The target is a Fido domain-containing protein from an Actinomycetes bacterium, and the sequence used may cover just one domain.

Target sequence: MSSDPRIRYIDIEDIASLIAHLGIGPIRDVGLIESSLHRPRAVVFGMETYPDLLEKAAALLHSLARNHALFDGNKRIAWASMVLFLRLNGLRVRANTLENLEFMLECARGDLELEQITDWLREHSDPVA

The starting point was a 63-residue minibinder: MREELRKEYEEELKKAREEAKSEEIREFLEKLTEESFEELAKLKKKPIFKYFDFETFIMAIFL

Predicted structure:
């Protein structure tokens, strides 16, 4: 369970809305969606595995980008969910289209470990003004 | 607003095409067209996408 009750997490209704508006999916394995949505809240030995907001965002992105939960649009749902998560919590990604594209292709290929994804987000995320 | 979005789209595509380093990225960027902009403009009006800046929004649509 998250230690900060003010953090807004992505839920299945958010995913369903993104799927509907982006025209992606359908969901292949709802259990994989639920697993991905829970990752940011993961707790081991009474401590959050991903205590920092950007670590939570990276965990969400990494899971959705790679677990093939949708028949189509796995990169798009991973990206959109992560961006929405950050935005609902007062942060925004600040990178140009090429930087975003290169990052996501590396992430989806499995070329980036979770720490590297977190580092990218630290370099390319700003508070919303 | 629509004209500002079009200018943003065209400027980002031009910059990305000039700077792209891989064939995969170049092929992605070559598929983006005026028809793709029309799709982007329609979806930008949906409330959930108010949380997306242009650069993050184009990724959500076309990635």
């Amino acid at each position: 369970m998250s230690s900060d009750p003010r953090i807004r997490y992505i839920d299945i209704e958010d995913i369903a809305s993104l799927i509907a508006h982006l025209g992606i999916g359908p969901i292949r394995d709802v259990g994989l969606i639920e697993s991905s949505l829970h990752r940011p809240r993961a707790v081991v030995f009474g401590m959050e595995t991903y205590p920092d907001l950007l670590e939570k965002a990276a965990a969400l992105l990494h899971s959705l980008a790679r677990n093939h939960a949708l028949f189509d649009g796995n990169k798009r749902i991973a990206w959109a969910s992560m961006v929405l998560f950050l935005r609902l919590n007062g942060l925004r990604v600040r990178a140009n289209t090429l930087e975003n594209l290169e990052f996501m292709l590396e992430c989806a290929r499995g070329d980036l470990e979770l720490e590297q994804i977190t580092d990218w987000l630290r370099e390319h995320s700003d508070p919303v003004a | 607003m629509r004209e500002e979005l079009r200018k943003e789209y065209e400027e980002e595509l031009k910059k990305a095409r000039e700077e792209a380093k891989s064939e995969e990225i170049r092929e992605f960027l070559e598929k983006l067209t005026e028809e793709s902009f029309e799709e982007l403009a329609k979806l930008k009006k949906k409330p959930i996408f108010k949380y997306f800046d242009f650069e993050t929004f184009i990724m959500a649509i076309f990635l």

The site was mostly helical. It included a hydrophobic stretch around the target's Leu18, Leu22, Trp79, Val83, Leu101 and Met104, along with the basic residues Lys75, Arg76, Arg87, Arg92 and Arg109. All structures and outcomes here were computed, not measured. Each design was built from the best one so far, called the reference, and compared with it.

## Design 1: position 51

Binder Tyr51, a loop residue lying against the target's Leu84, Arg87 and Leu88, was changed to Asp. After this swap, the binder was predicted to hold the target far more loosely than the reference. No reliable pose emerged. Placing a charge beside the target's leucines may have been costly.

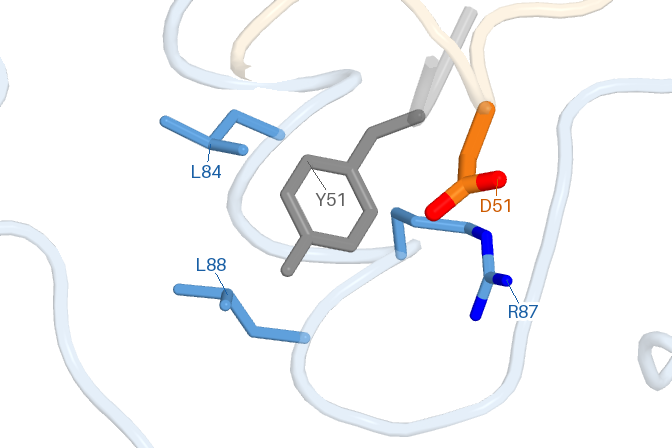
Tyr51 to Asp by target Leu84, Arg87 and Leu88, with the old side chain gray, the new one orange and target residues blue. Throughout, dashed lines are the polar contacts of just the one model drawn; the text counts only contacts that most of the models share.

## Design 2: positions 56 and 60

Helix 4 received Thr56 to Glu and Ala60 to Leu. The threonine had touched target Trp79, Val83 and Val93, with a backbone hydrogen bond to Trp79, while the alanine only grazed the surface. With both swaps, predicted binding improved, and this became the reference. Glu56 kept those contacts and added a hydrogen bond to the target's Val93 backbone, while Leu60 reached target Leu22. Either longer side chain could have helped.

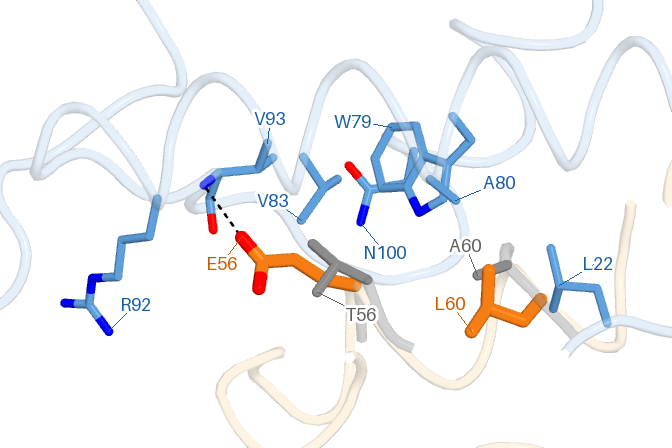
Thr56 to Glu and Ala60 to Leu near target Leu22, Trp79, Val83 and Val93.

## Design 3: positions 43, 48, 49 and 62

The swaps were Leu43 to Tyr, Ile48 to Met, Phe49 to Met and Phe62 to Tyr. The first three residues had together covered target Leu18, His21 and Leu22, and the last had met Thr97 and Leu101. The computed verdict was greatly reduced binding. The complex could not be modelled confidently. Several hydrophobic contacts changed at once, so no single swap could be blamed.

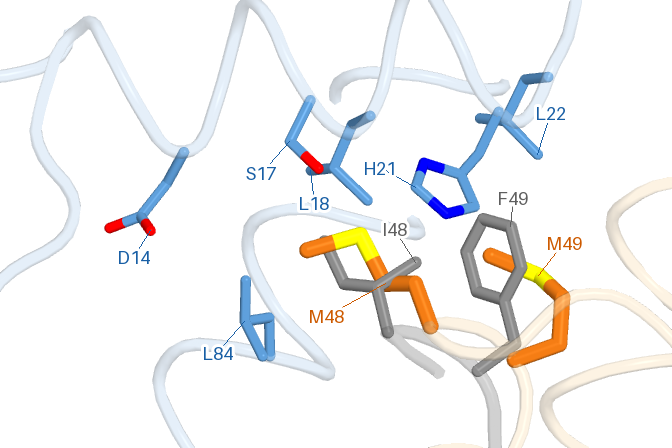
Ile48 to Met and Phe49 to Met near target Leu18, His21 and Leu22.

## Design 4: position 53

Asp53 to Ser replaced a loop residue that had formed a salt bridge with target Arg92. The Ser form was predicted to grip about as tightly as the reference, which was retained. Serine only brushed target Arg87 and Val93, suggesting that the bridge had contributed little.

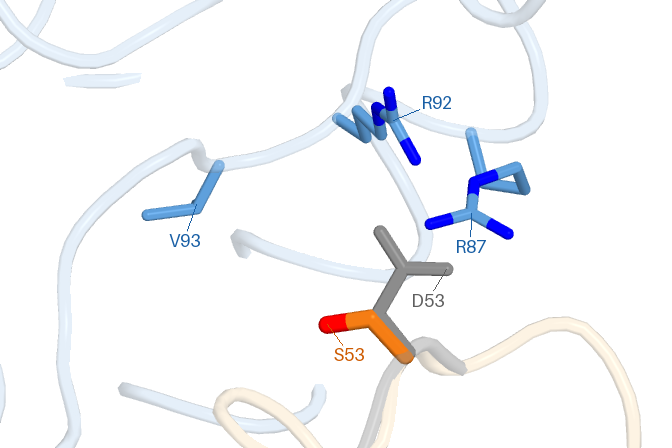
Asp53 to Ser near target Arg87, Arg92 and Val93.

## Design 5: position 59

Met59 to Pro altered a helix 4 residue nestled among target Trp79, Asn100, Leu101 and Met104. The predicted change in binding was a decrease, and the swap was dropped. Of those partners, proline kept only Trp79. Its short ring probably filled the space poorly, and its lack of a backbone NH may have strained the helix.

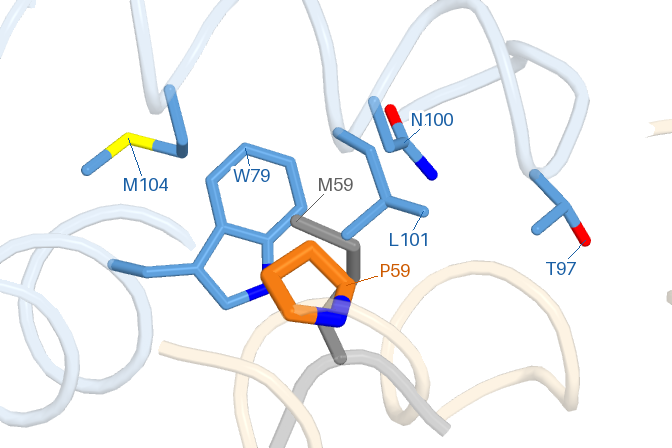
Met59 to Pro among target Trp79, Asn100, Leu101 and Met104.

## Design 6: positions 16, 46, 50 and 56

This design combined Ala16 to Val, Lys46 to Ala, Lys50 to Arg and Glu56 to Gln. Ala16 had grazed target Leu98, Lys46 had leaned on His21, Lys50 had no lasting partner, and Glu56 had engaged Trp79, Val83 and Val93. The variant was predicted to bind more avidly, and all four swaps were carried forward.

Val16 reached target Thr97, Ala46 still met His21, and Arg50 stayed unpaired. Gln56 kept both hydrogen bonds, so these evidently needed no negative charge. The gain could not be assigned to one swap.

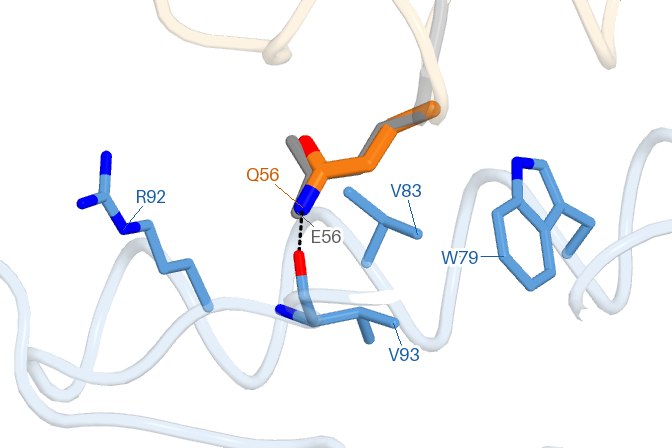
Glu56 to Gln near target Trp79, Val83, Arg92 and Val93.

## Design 7: position 59

Met59 to Pro was tried in the new reference, where methionine still touched target Trp79, Asn100, Leu101 and Met104. The binder was predicted to hold on more loosely, and the reference stood. Proline kept more partners this time but still missed Met104, again suggesting insufficient reach or a disturbed helix.

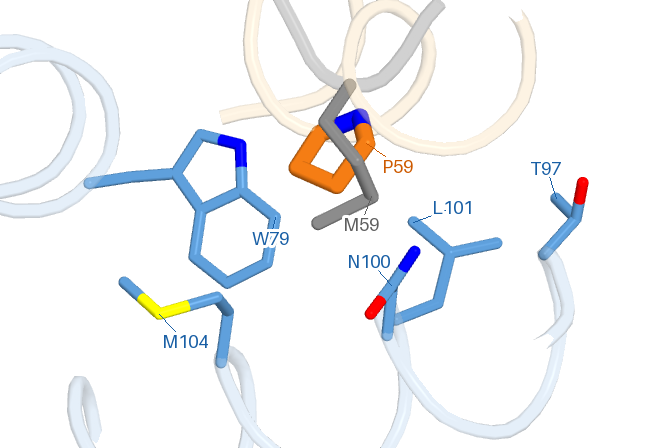
Met59 to Pro beside target Trp79, Asn100, Leu101 and Met104.

## Design 8: position 63

Leu63 to Gln changed the binder's C-terminal residue, which had rested against target Lys75, Arg76, Trp79 and Met104. With glutamine, predicted binding weakened sharply. No dependable pose was found. A polar amide probably suited this largely hydrophobic niche poorly.

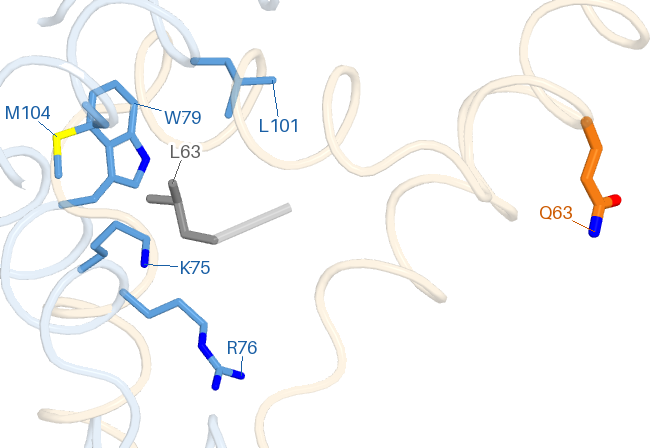
Leu63 to Gln, laid onto the earlier design's pose, near target Lys75, Arg76, Trp79 and Met104.

## Design 9: position 40

Leu40 to Phe changed a helix 3 residue with no persistent target contact. The computed verdict was improved binding, making this the reference. Phenylalanine stayed off the target too, and binder Ile25 lost touch with target Leu98. The contacts did not explain the gain, though better packing within the binder was a possibility.

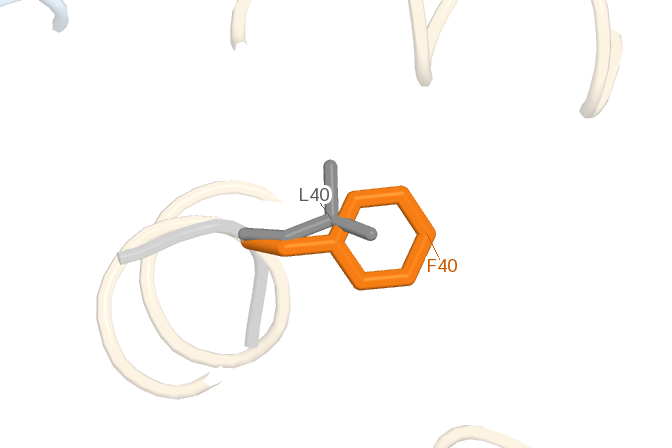
Leu40 to Phe, with no target residue close enough to draw.

## Design 10: position 49

Phe49 to Thr replaced a loop ring that had covered target Leu18, His21 and Leu22. The Thr form was predicted to grip far less tightly and was discarded. Threonine made no stable contact, probably lacking the broad hydrophobic face needed to span this patch.

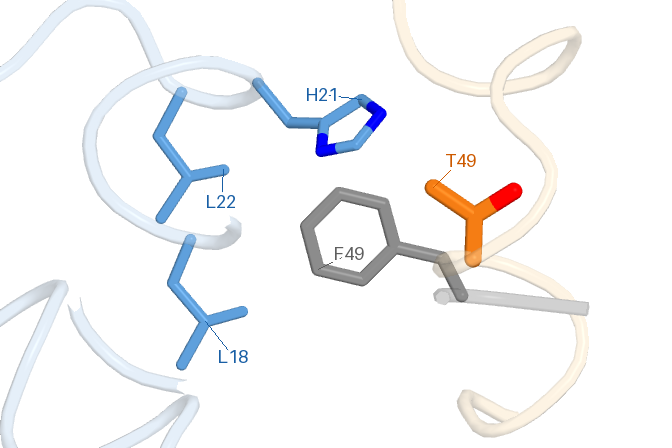
Phe49 to Thr near target Leu18, His21 and Leu22.

## Design 11: position 56

Gln56 to Arg replaced the residue that had pressed against target Trp79 and Val83 and hydrogen-bonded with Trp79 and Val93. The predicted change was a large loss of binding, leaving the reference in place. The pose became uncertain. Unlike threonine, glutamate or glutamine, arginine brought a bulky positive group near target Arg87 and Arg92, so crowding or repulsion seemed plausible.

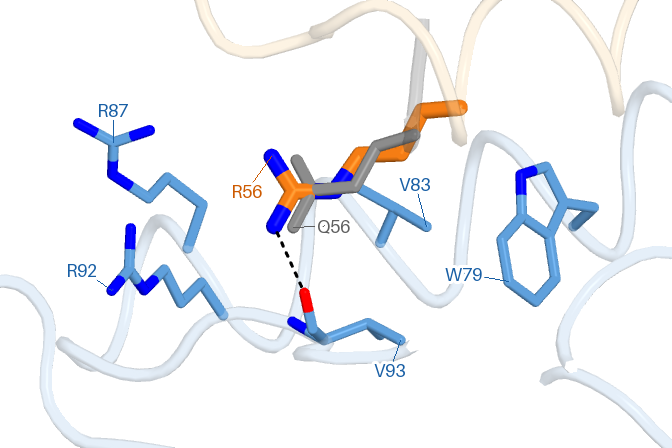
Gln56 to Arg near target Trp79, Val83, Arg87, Arg92 and Val93.

## Design 12: position 25

Ile25 to Tyr changed a helix 2 residue that had met target Leu101, Glu102 and Leu105. The variant was expected to bind much less avidly and was set aside. Tyrosine retained only Leu101, and the salt bridge from binder Glu24 to target Arg109 disappeared. The ring may have fitted poorly and shifted the helix.

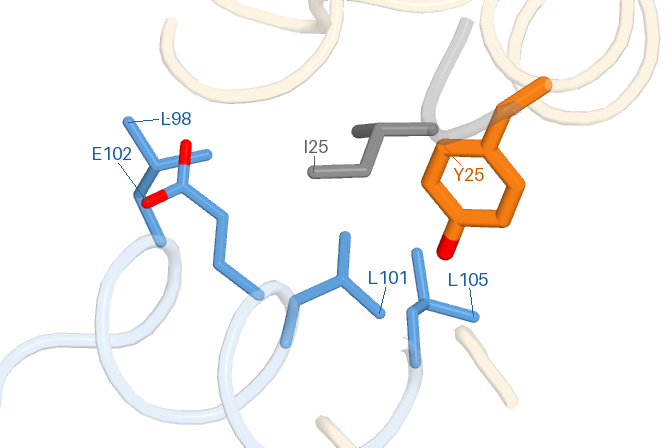
Ile25 to Tyr near target Leu101, Glu102 and Leu105.

## Design 13: positions 25, 51, 58 and 63

The swaps were Ile25 to Leu, Tyr51 to Glu, Ile58 to Tyr and Leu63 to Trp. On the target, Ile25 had touched Leu101, Glu102 and Leu105, Tyr51 had touched Arg87, and Ile58 had touched Thr97. Leu63 had sat among Lys75, Arg76, Trp79 and Met104. The binder was predicted to hold on far more loosely, so none was kept.

Glu51 gained a salt bridge to target Arg87, and Tyr58 stayed on Thr97. Leu25 lost Leu105, however, and Trp63 left Trp79 and Met104 while reaching Leu105. Lost packing may have outweighed the new contacts, but no swap was isolated.

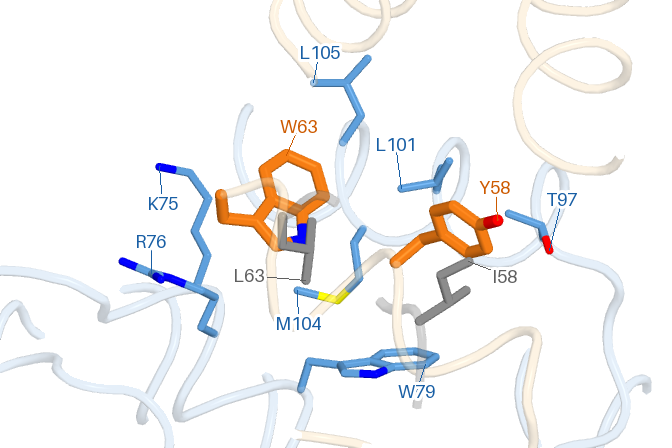
Leu63 to Trp and Ile58 to Tyr near target Lys75, Arg76, Trp79, Thr97 and Met104.

## Design 14: position 28

Phe28 to Met changed a helix 2 residue lying against target Lys75 and Leu105. With methionine, predicted binding improved, and this became the reference. Only the Leu105 contact remained, so added contact was no explanation. A flexible side chain may simply have fitted more easily.

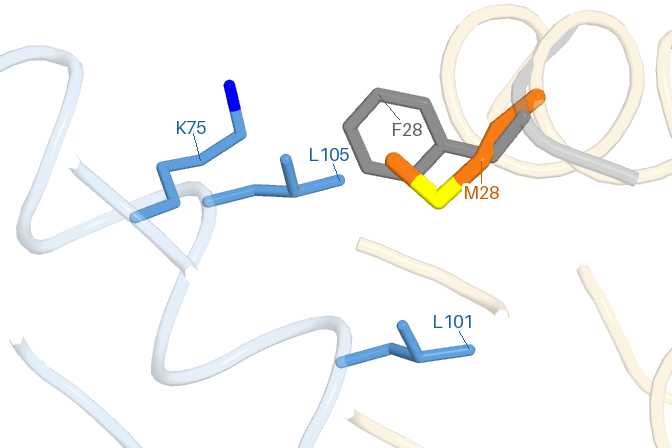
Phe28 to Met near target Lys75, Leu101 and Leu105.

## Design 15: position 57

Phe57 to Ile altered a helix 4 residue without a regular target partner. The computed verdict was essentially unchanged binding, and the reference stayed. Isoleucine also remained clear of the target, and gains and losses elsewhere apparently balanced.

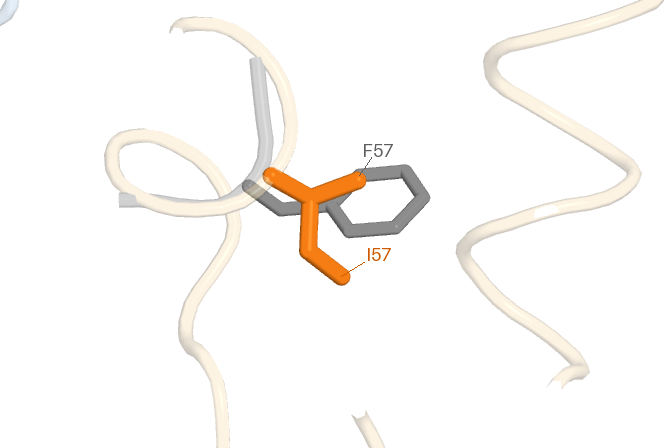
Phe57 to Ile, with no target residue near enough to draw.

## Design 16: positions 12, 39, 52 and 63

This design combined Glu12 to Pro, Glu39 to Lys, Phe52 to Tyr and Leu63 to Met. Glu12 had hydrogen-bonded to target Thr97, Glu39 had grazed His21 and Leu22, and Phe52 had covered Ala80 and Val83. Leu63 had occupied its niche by target Trp79 and Met104. This form was predicted to grip far less tightly and was dropped.

Met63 kept leucine's partners, and Tyr52 added a hydrogen bond to the target's Ala80 backbone, but Pro12 and Lys39 had no lasting contact. Proline in helix 1 was a plausible but unproven cause.

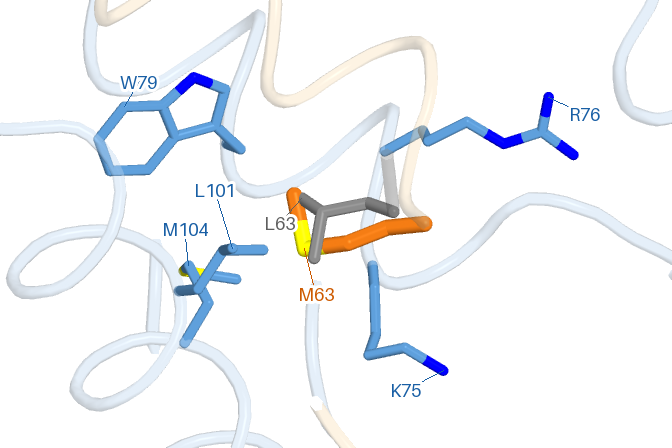
Leu63 to Met among target Lys75, Arg76, Trp79 and Met104.

## Design 17: position 39

Glu39 to Arg reversed the charge of a helix 3 residue that had only skimmed target His21 and Leu22. The prediction showed no clear change in binding, so the reference remained. Arginine found no regular partner, suggesting that charge mattered little at this edge.

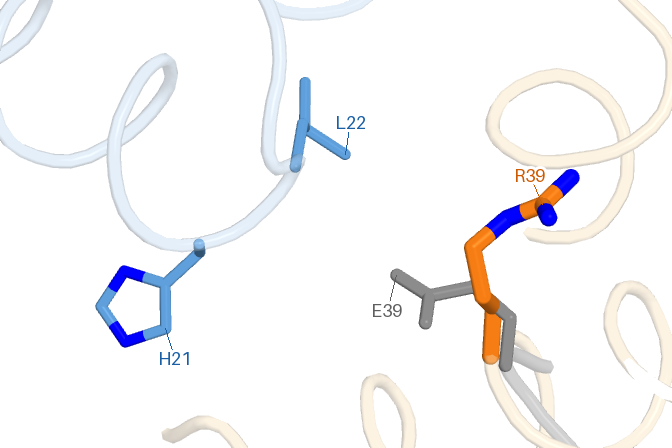
Glu39 to Arg near target His21 and Leu22.

## Design 18: position 12

Glu12 to Lys replaced the helix 1 residue that had rested on target Thr97 and hydrogen-bonded to it. The variant was expected to bind less avidly and was not kept. Lysine hardly reached Thr97. Like proline, it lacked a side-chain hydrogen-bond acceptor, which may explain the loss.

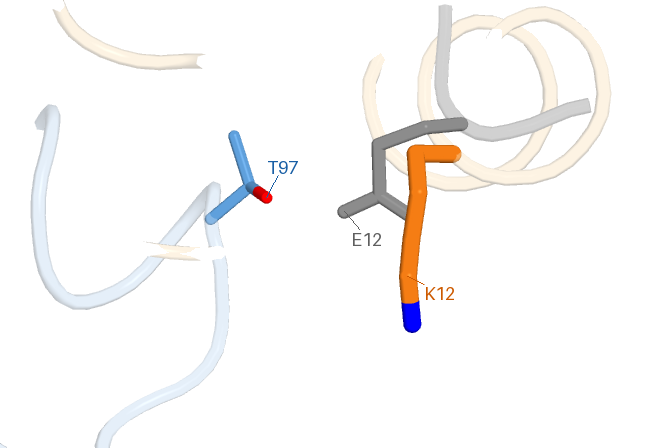
Glu12 to Lys beside target Thr97.

## Design 19: positions 51 and 59

Tyr51 to Gly was paired with Met59 to Pro. Tyrosine had lain against target Arg87, with a backbone hydrogen bond to it, and methionine had touched Trp79, Asn100, Leu101 and Met104. The binder was predicted to hold on more loosely, and the reference stood.

Gly51 scarcely met target Arg87, and Pro59 lost Asn100 and Met104. Proline alone had caused similar declines in earlier references, so losing the tyrosine ring may have cost less than introducing aspartate had.

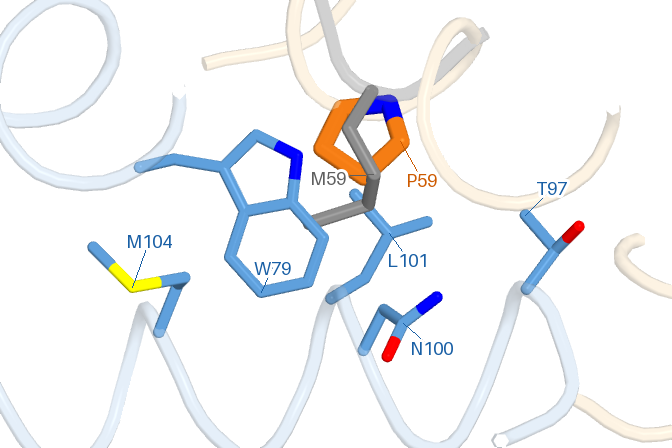
Met59 to Pro near target Trp79, Thr97, Leu101 and Met104.

## The best design

Design 14 was the best overall, with a confidently modelled interface and far better predicted binding than the start. It carried Ala16 to Val, Phe28 to Met, Leu40 to Phe, Lys46 to Ala, Lys50 to Arg, Thr56 to Gln and Ala60 to Leu.

Final sequence: MREELRKEYEEELKKVREEAKSEEIREMLEKLTEESFEEFAKLKKAPIFRYFDFEQFIMLIFL

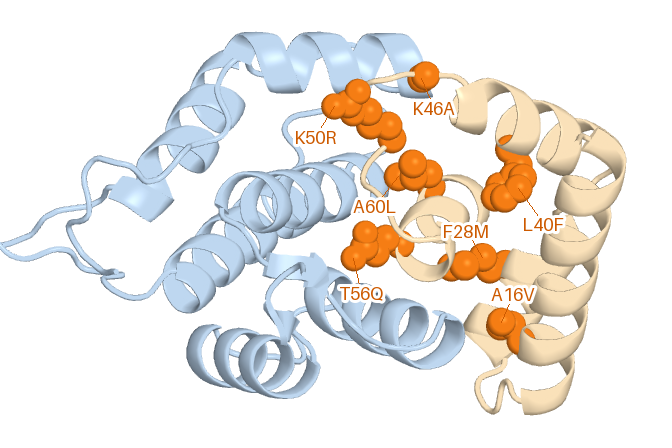
The whole final complex, with the target pale blue, the binder pale orange and side chains that differ from the start as orange spheres.

## What the target wanted

The predictions favored hydrophobic side chains of the right shape. On the binder, these were Phe49 over target Leu18, His21 and Leu22, Met59 and Leu63 against target Trp79 and Met104, and Ile25 and Met28 by target Leu105. Binder Phe40 helped without touching the target, while Val16 and Leu60 added contacts but were never tested alone.

Among polar residues, the predictions favored binder Gln56 or Glu56, hydrogen-bonding to the target's Val93 backbone, and Glu12 paired with target Thr97. Binder Tyr51 against target Arg87 was worth retaining, whereas positions 39, 53 and 57 each tolerated a substitution.

The binder swaps to avoid, as predicted, were Asp at 51, Thr at 49, Arg at 56, Gln at 63, Tyr at 25, Pro at 59 and Lys at 12. Preserving the hydrophobic fit appeared to matter more than adding salt bridges to the target's arginines.